Student: Which surface of the target does this binder cover?

Tutor: A long, mostly helical face of a FlgN family protein from Pelosinus, where hydrophobic and polar side chains mingle. The minibinder lays its two helices along it. Every structure and outcome here comes from computational prediction of that interface, with nothing measured.

Student: The target sequence is: MQQEDKELLFIKHYSNLQRLSIEQLNAIKEEKLNMATELVAQKQIIMESIMSLQGEFDIDHCKPEIKDKLKELFSQITVSENESQQILNDNCSSITKKMMAGRKEIAIQQAYENHSFHGNGIKLNIMK

The binder's 64 residues start out as: MSEELRRALEEARDFFRRAMDKLEEVEGEDATDEEMEELLELAIKGLMFSVERQREALEILEEA

Computed backbone of the complex, before any changes:
Amino acid sequence: MQQEDKELLFIKHYSNLQRLSIEQLNAIKEEKLNMATELVAQKQIIMESIMSLQGEFDIDHCKPEIKDKLKELFSQITVSENESQQILNDNCSSITKKMMAGRKEIAIQQAYENHSFHGNGIKLNIMK
Amino acid sequence: MSEELRRALEEARDFFRRAMDKLEEVEGEDATDEEMEELLELAIKGLMFSVERQREALEILEEA
């Protein structure tokens, strides 16, 4: 593959990654989790292509216009990736809090039932 | 374990931050070939960590 073809393919891969990053952000906002998971897999495939090409990419031959485009694409991808990560982290934190609240509720009910059953059977049945 | 996961997430953001810092360093002038190589390596590392964290988060959300 000629150097100019490698440059165009490199830009195409980063452009596809930028598009997939935006699509994933939208899928996350719309709570389409199956679609978001598919988009992660597609982003991983593109990144593998970028890594493979980068090993053969001659940066010394790279035109300033190509360098500028790569900087622009990476900047855009970073913004959307950080936003997606933030939303996903917030959603995971919310679910973790709900799960811990549910476990707390079960433990409180079990402690109450033990107390009612024995009268003086209250031991360290409260969650520690 | 939970602290190790949080530290790994912070490491991913650190790669992105370092890449953005490198971008700013070369913004006002032509990047040298070495600067551009460093930027590209930081970029792909940051993206790899970011996508891996996203995959982990989505697995948690789908199981809930």

What happens with E41->D, A43->L and E62->D in the binder's second helix?

Tutor: Predicted binding is far weaker. L43 keeps alanine's contact with target F74 and reaches Y14, but the shorter D62 loses the hydrogen bond to target T37. Binder S50 also loses its bond to target E81. Crowding at 43 or lost reach at 62 could be responsible.

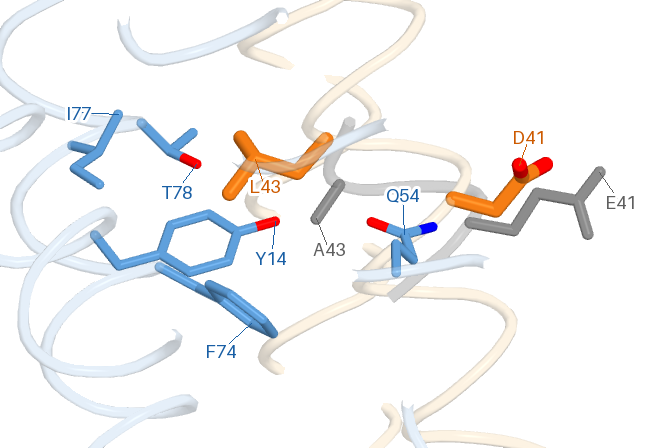
A43->L and E41->D near target Y14, Q54 and F74, with old side chains gray, new ones orange and target residues blue. These views use one predicted model apiece and draw its polar contacts as dashes; some don't hold up in repeat predictions, and the text doesn't count them.

Student: And L61->E?

Tutor: Computed binding drops sharply. L61 rests against target N91, C92 and I95, whereas the mutant cannot be placed reliably. A charge is probably unwelcome on that largely nonpolar patch.

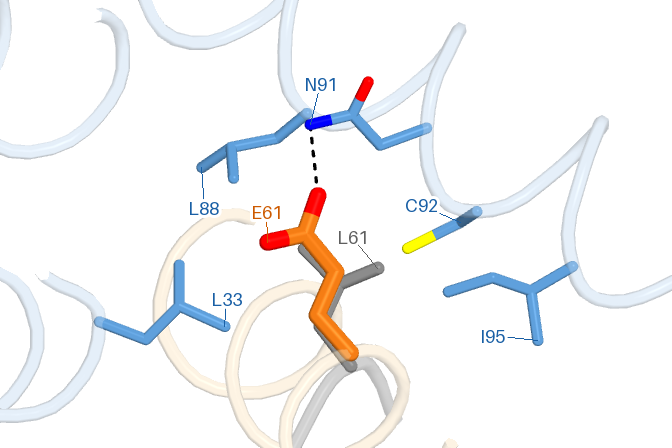
L61->E beside target N91, C92 and I95.

Student: What about L39->M?

Tutor: Predicted binding is about the same, so the parent sequence stays. Leucine touches target K71 and F74, while methionine finds no lasting partner, suggesting that those leucine contacts contribute little.

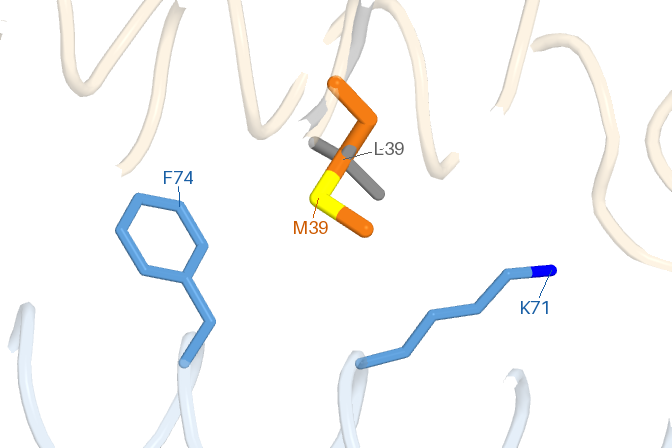
L39->M beside target K71 and F74.

Student: How do E29->R, D33->P and L40->I fare?

Tutor: Predicted binding is much stronger, and this mutant becomes the parent sequence. In the binder's loop, R29 gains a backbone hydrogen bond to target K71, and D30 takes over the salt bridge to target K67 from D33. Proline at 33 removes a negative charge beside target D60 and may suit the start of the second helix. I40 trades target F10 for Q54 and F74. Relief of repulsion is plausible, but no mutation can be credited alone.

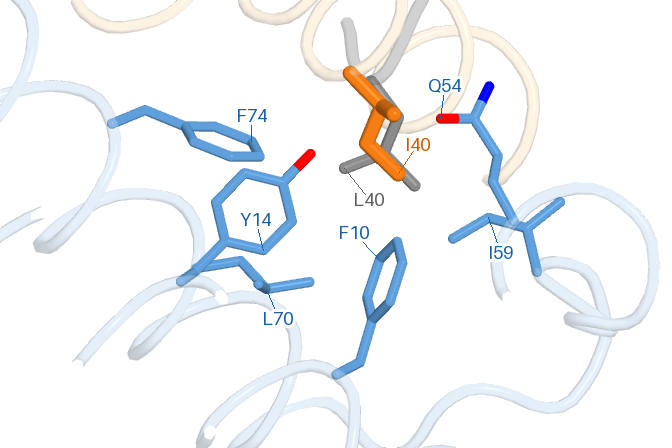
L40->I among target F10, Q54 and F74.

Student: What do R13->Q, R29->D, Q54->M and E62->D in the binder do?

Tutor: Computed binding goes far down, and the arrangement of the complex becomes uncertain. In the parent sequence, R13 hydrogen-bonds to target Q86, R29 to target K71, Q54 to target K43 and E81, and E62 to target T37. Without a dependable structure, the cause stays open.

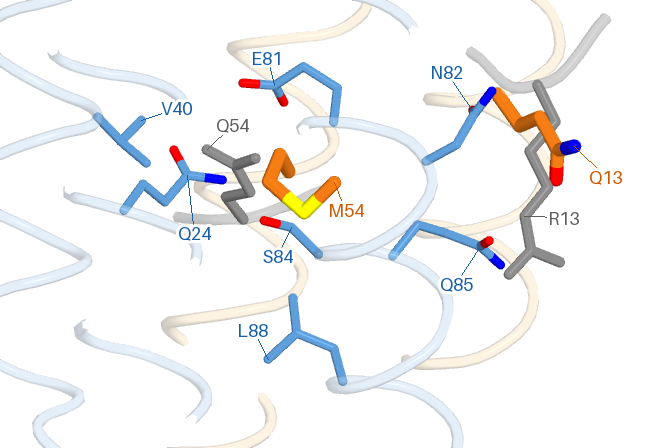
Binder Q54->M and R13->Q near target Q24, E81, Q85 and L88.

Student: And P33->F by itself?

Tutor: It gives weaker predicted binding. Both residues lie against target I59 and D60, but binder D30 loses touch with target P64. Proline's rigidity may help position the neighboring loop.

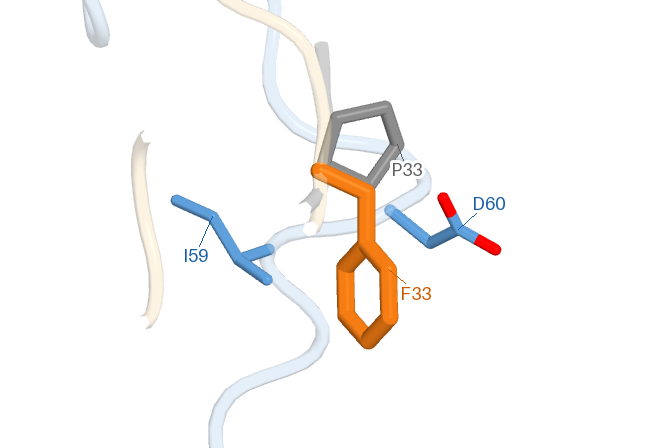
P33->F beside target I59 and D60.

Student: What about A19->L, in the first helix?

Tutor: Computed binding goes up, and the mutation joins the parent sequence. Alanine makes no consistent contact, whereas leucine reaches target F74, probably covering more of its hydrophobic ring. Nearby, binder M20 gains target S75, and binder V26 meets target K71 as binder M36 leaves it.

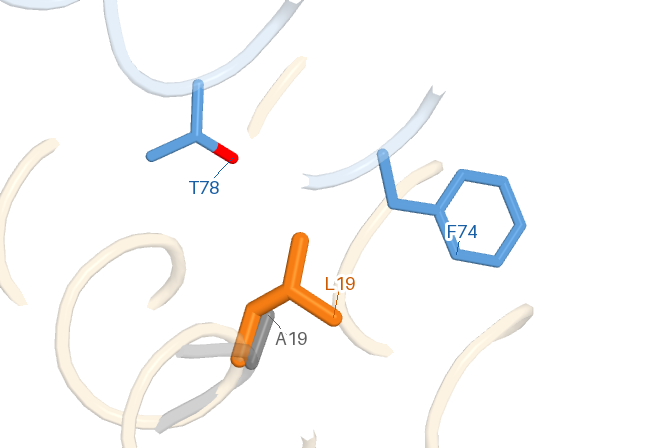
A19->L beside target F74 and T78.

Student: What does L61->P do?

Tutor: Predicted binding weakens. Proline keeps none of leucine's packing against target N91, C92 and I95, and it may distort the helix because it cannot donate a backbone hydrogen bond. Like glutamate, it points to a role for leucine's hydrophobic bulk here.

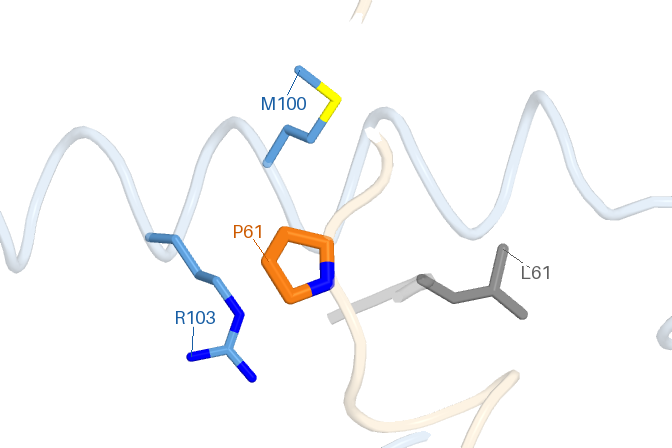
L61->P, with the old binder overlaid on the new pose and target M100 and R103 drawn.

Student: Suppose we make R13->E, D30->E and M48->E.

Tutor: Computed binding hardly moves, and the parent sequence is unchanged. E13 gives up the hydrogen bond to target Q86, but E30 preserves the salt bridge with target K67, and E48 still leans on target M47. These positions seem to accommodate glutamate.

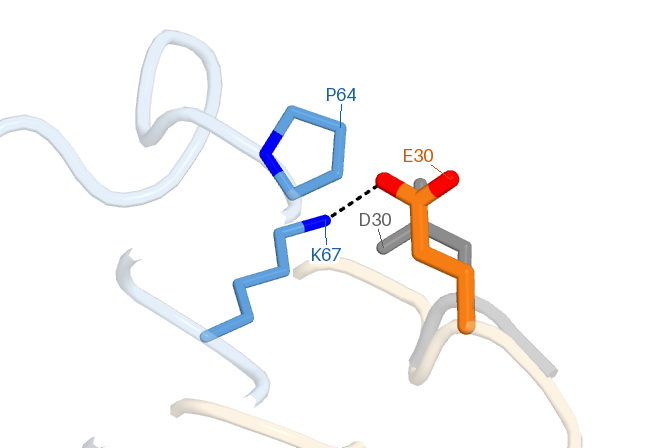
D30->E beside target P64 and K67.

Student: How about F16->N, M20->A, L39->I and V51->L?

Tutor: This mutant has much weaker predicted binding. N16 keeps target T78 and hydrogen-bonds to N82, but A20 no longer reaches target S75 or T78, and L51 loses target M47. I39 stays on target F74, while binder L19 and L23 leave it. Thinner hydrophobic packing is a likely cause, though the mutations cannot be separated.

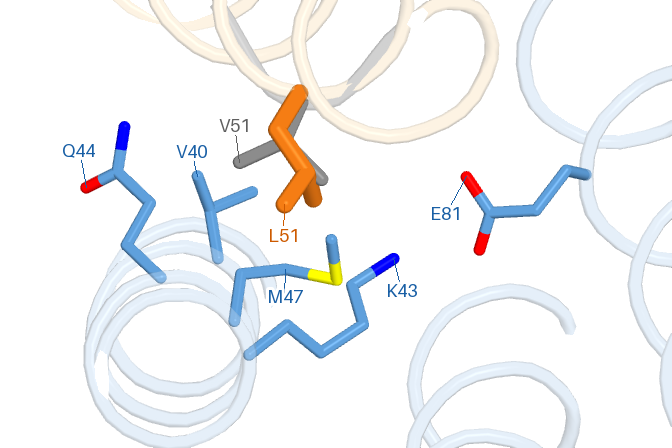
V51->L among target K43, Q44 and M47.

Student: And L5->A, R13->Q, R53->F and Q54->A in the binder?

Tutor: Predicted binding is stronger, making this the new parent sequence. R53 has no stable partner, but F53 lies across target Q85, L88 and N89. A54 surrenders the hydrogen bonds to target K43 and E81, Q13 loses the one to target Q86, and position 5 is peripheral either way. The ring's packing may outweigh those losses, although its effect is not isolated.

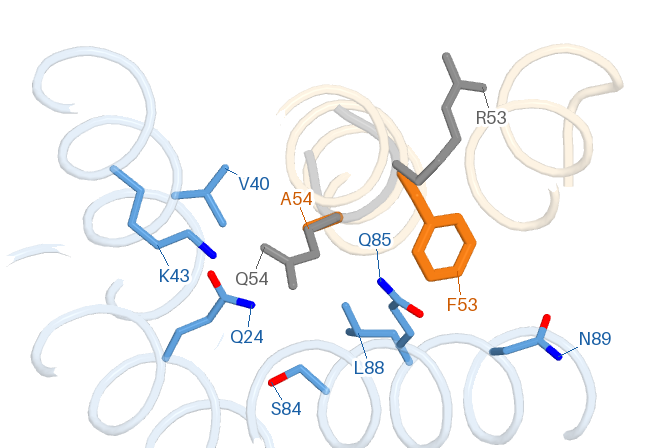
Binder Q54->A and R53->F near target K43, Q85, L88 and N89.

Student: What comes of L19->K, M36->F and A43->L?

Tutor: Computed binding goes down. K19 still touches target F74 and adds hydrogen bonds to its backbone and to target T78, while F36 keeps methionine's partners. L43 again reaches target Y14, but binder L23 loses target F74. Extra bulk or charge around that ring may cost more than the new bonds return.

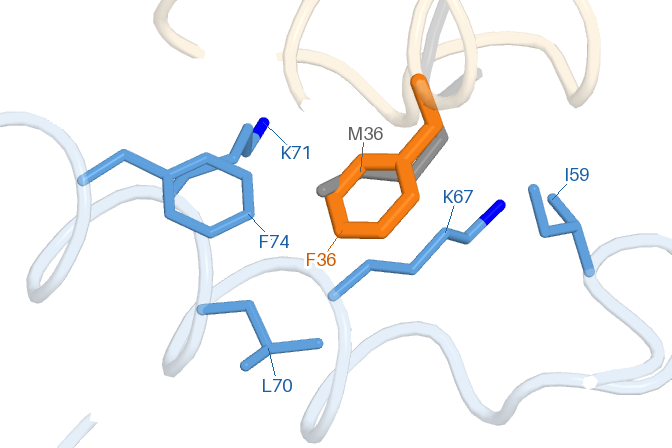
M36->F among target I59, K67, L70 and F74.

Student: And L47->V, F53->M and A64->L?

Tutor: Predicted binding holds roughly level, so none is carried forward. V47 keeps target M47 and exchanges target I77 and E81 for L17. M53 covers the same residues as phenylalanine, and L64 stays on target I95. Position 53 apparently need not be aromatic.

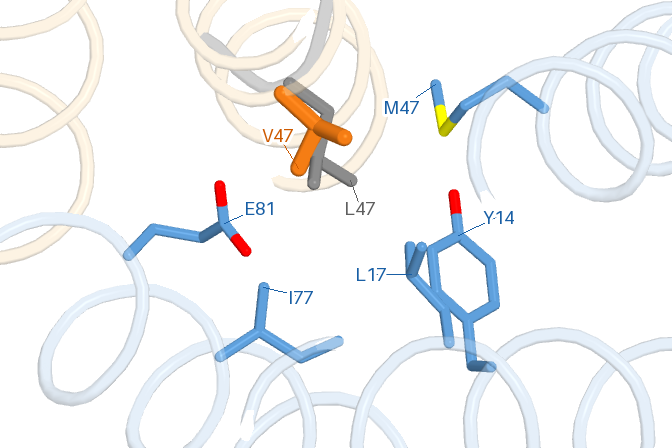
L47->V among target L17, M47, I77 and E81.

Student: What about M1->Y, D30->W and M36->E?

Tutor: There is a large fall in computed binding. W30 loses the salt bridge to target K67. E36 pairs with target K71 but abandons target L70 and F74, and the backbone hydrogen bonds of binder V26, R29 and A31 vanish. Y1 gains bonds to target N89 and T96, which seemingly cannot offset the disturbance around the loop.

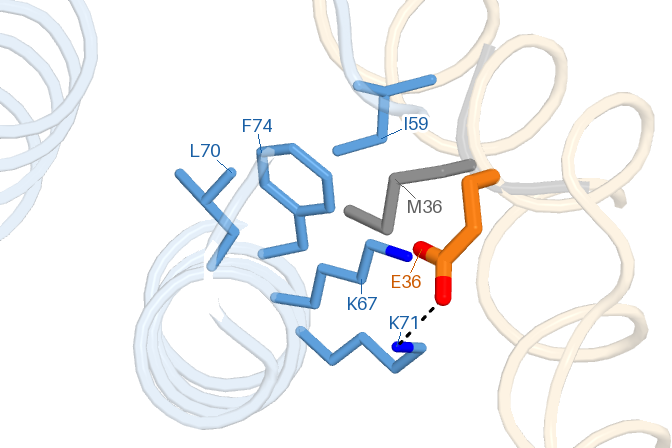
M36->E among target K67, L70, K71 and F74.

Student: How do R29->Y, A31->Q, F53->L and A54->Y compare?

Tutor: Predicted binding is weaker. Y54 reaches much farther than alanine, touching target Q24, V40 and L88 and hydrogen-bonding to E81, and Q31 adds a bond to target K71. However, L53 loses target L88 and N89, binder positions 26 and 29 lose their backbone bonds to target K71, and binder S50 loses its bond to target E81. The new contacts may come at the expense of more useful ones.

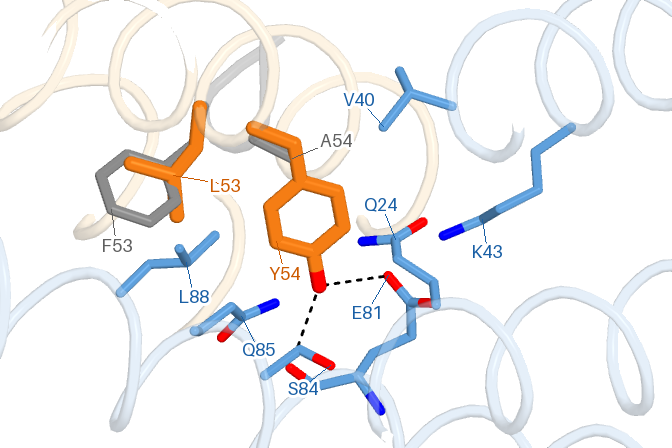
A54->Y and F53->L near target Q24, E81, Q85 and L88.

Student: What happens with F16->N, V26->D and M36->L?

Tutor: Computed binding is essentially unchanged, and the parent sequence stands. N16 keeps target T78, trading packing on target E81 and Q85 for a hydrogen bond to N82. D26 retains the backbone bond to target K71, and L36 swaps target L70 and F74 for C62. So F16->N may not explain the large loss in the earlier mutant that carries it.

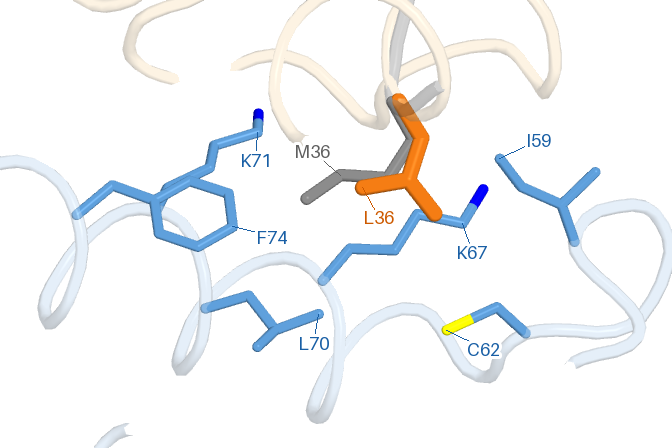
M36->L among target I59, C62, K67 and L70.

Student: And M1->I, F16->W, L19->A and A64->V?

Tutor: Computed binding declines. A19 loses target F74, I1 only grazes the target where methionine packs against N89 and C92, and V64 stays on target I95. W16 adds target I77 and N82, while binder S50 loses its bond to target E81. Undoing the favorable A19->L probably contributes.

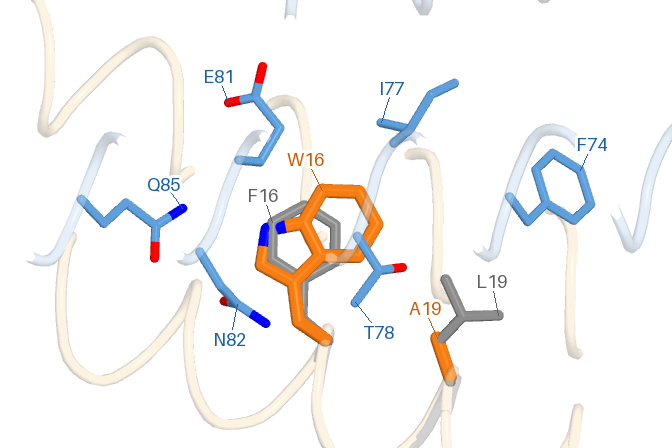
F16->W and L19->A near target F74, I77, T78 and E81.

Student: Which design ranks highest overall?

Tutor: The one carrying L5->A, R13->Q, A19->L, E29->R, D33->P, L40->I, R53->F and Q54->A. Its predicted binding is far stronger than the starting design's, and its interface is modelled with confidence.

Its sequence is: MSEEARRALEEAQDFFRRLMDKLEEVEGRDATPEEMEELIELAIKGLMFSVEFAREALEILEEA

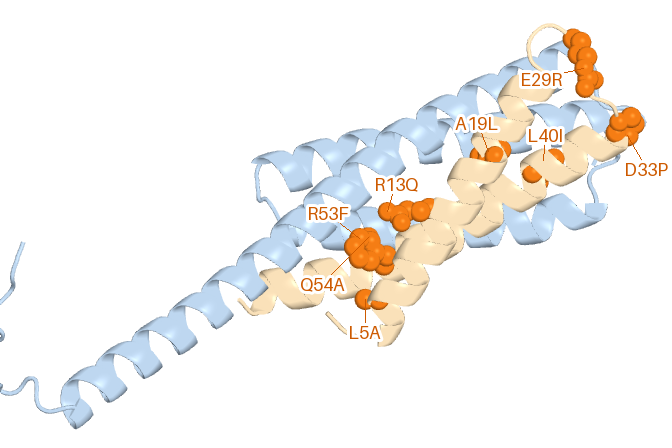
The whole final complex, with the target pale blue, the binder pale orange and side chains that differ from the start as orange spheres.

Student: So what does this target want from a binder?

Tutor: The predictions favor hydrophobic cover around target F74, supplied by binder L19, L23, M36, I40 and a small A43. Farther along, they favor binder L61 against target C92 and I95, and phenylalanine or methionine at binder 53 across target Q85, L88 and N89, beside a small A54. Leucines 19 and 61 have the most direct support, from single mutations.

Around the binder's loop, they favor proline at 33 near target D60, an acidic residue at 30 facing target K67, and backbone hydrogen bonds to target K67 and K71. The top design also keeps binder S50 bonded to target E81 and binder E62 to target T37.

They disfavor glutamate or proline at binder 61 and phenylalanine at 33. Leucine at 43, glutamate at 36, tryptophan at 30, tyrosine at 54 and aspartate at 62 also deserve caution, although each accompanies weaker predicted binding only in combination with other mutations.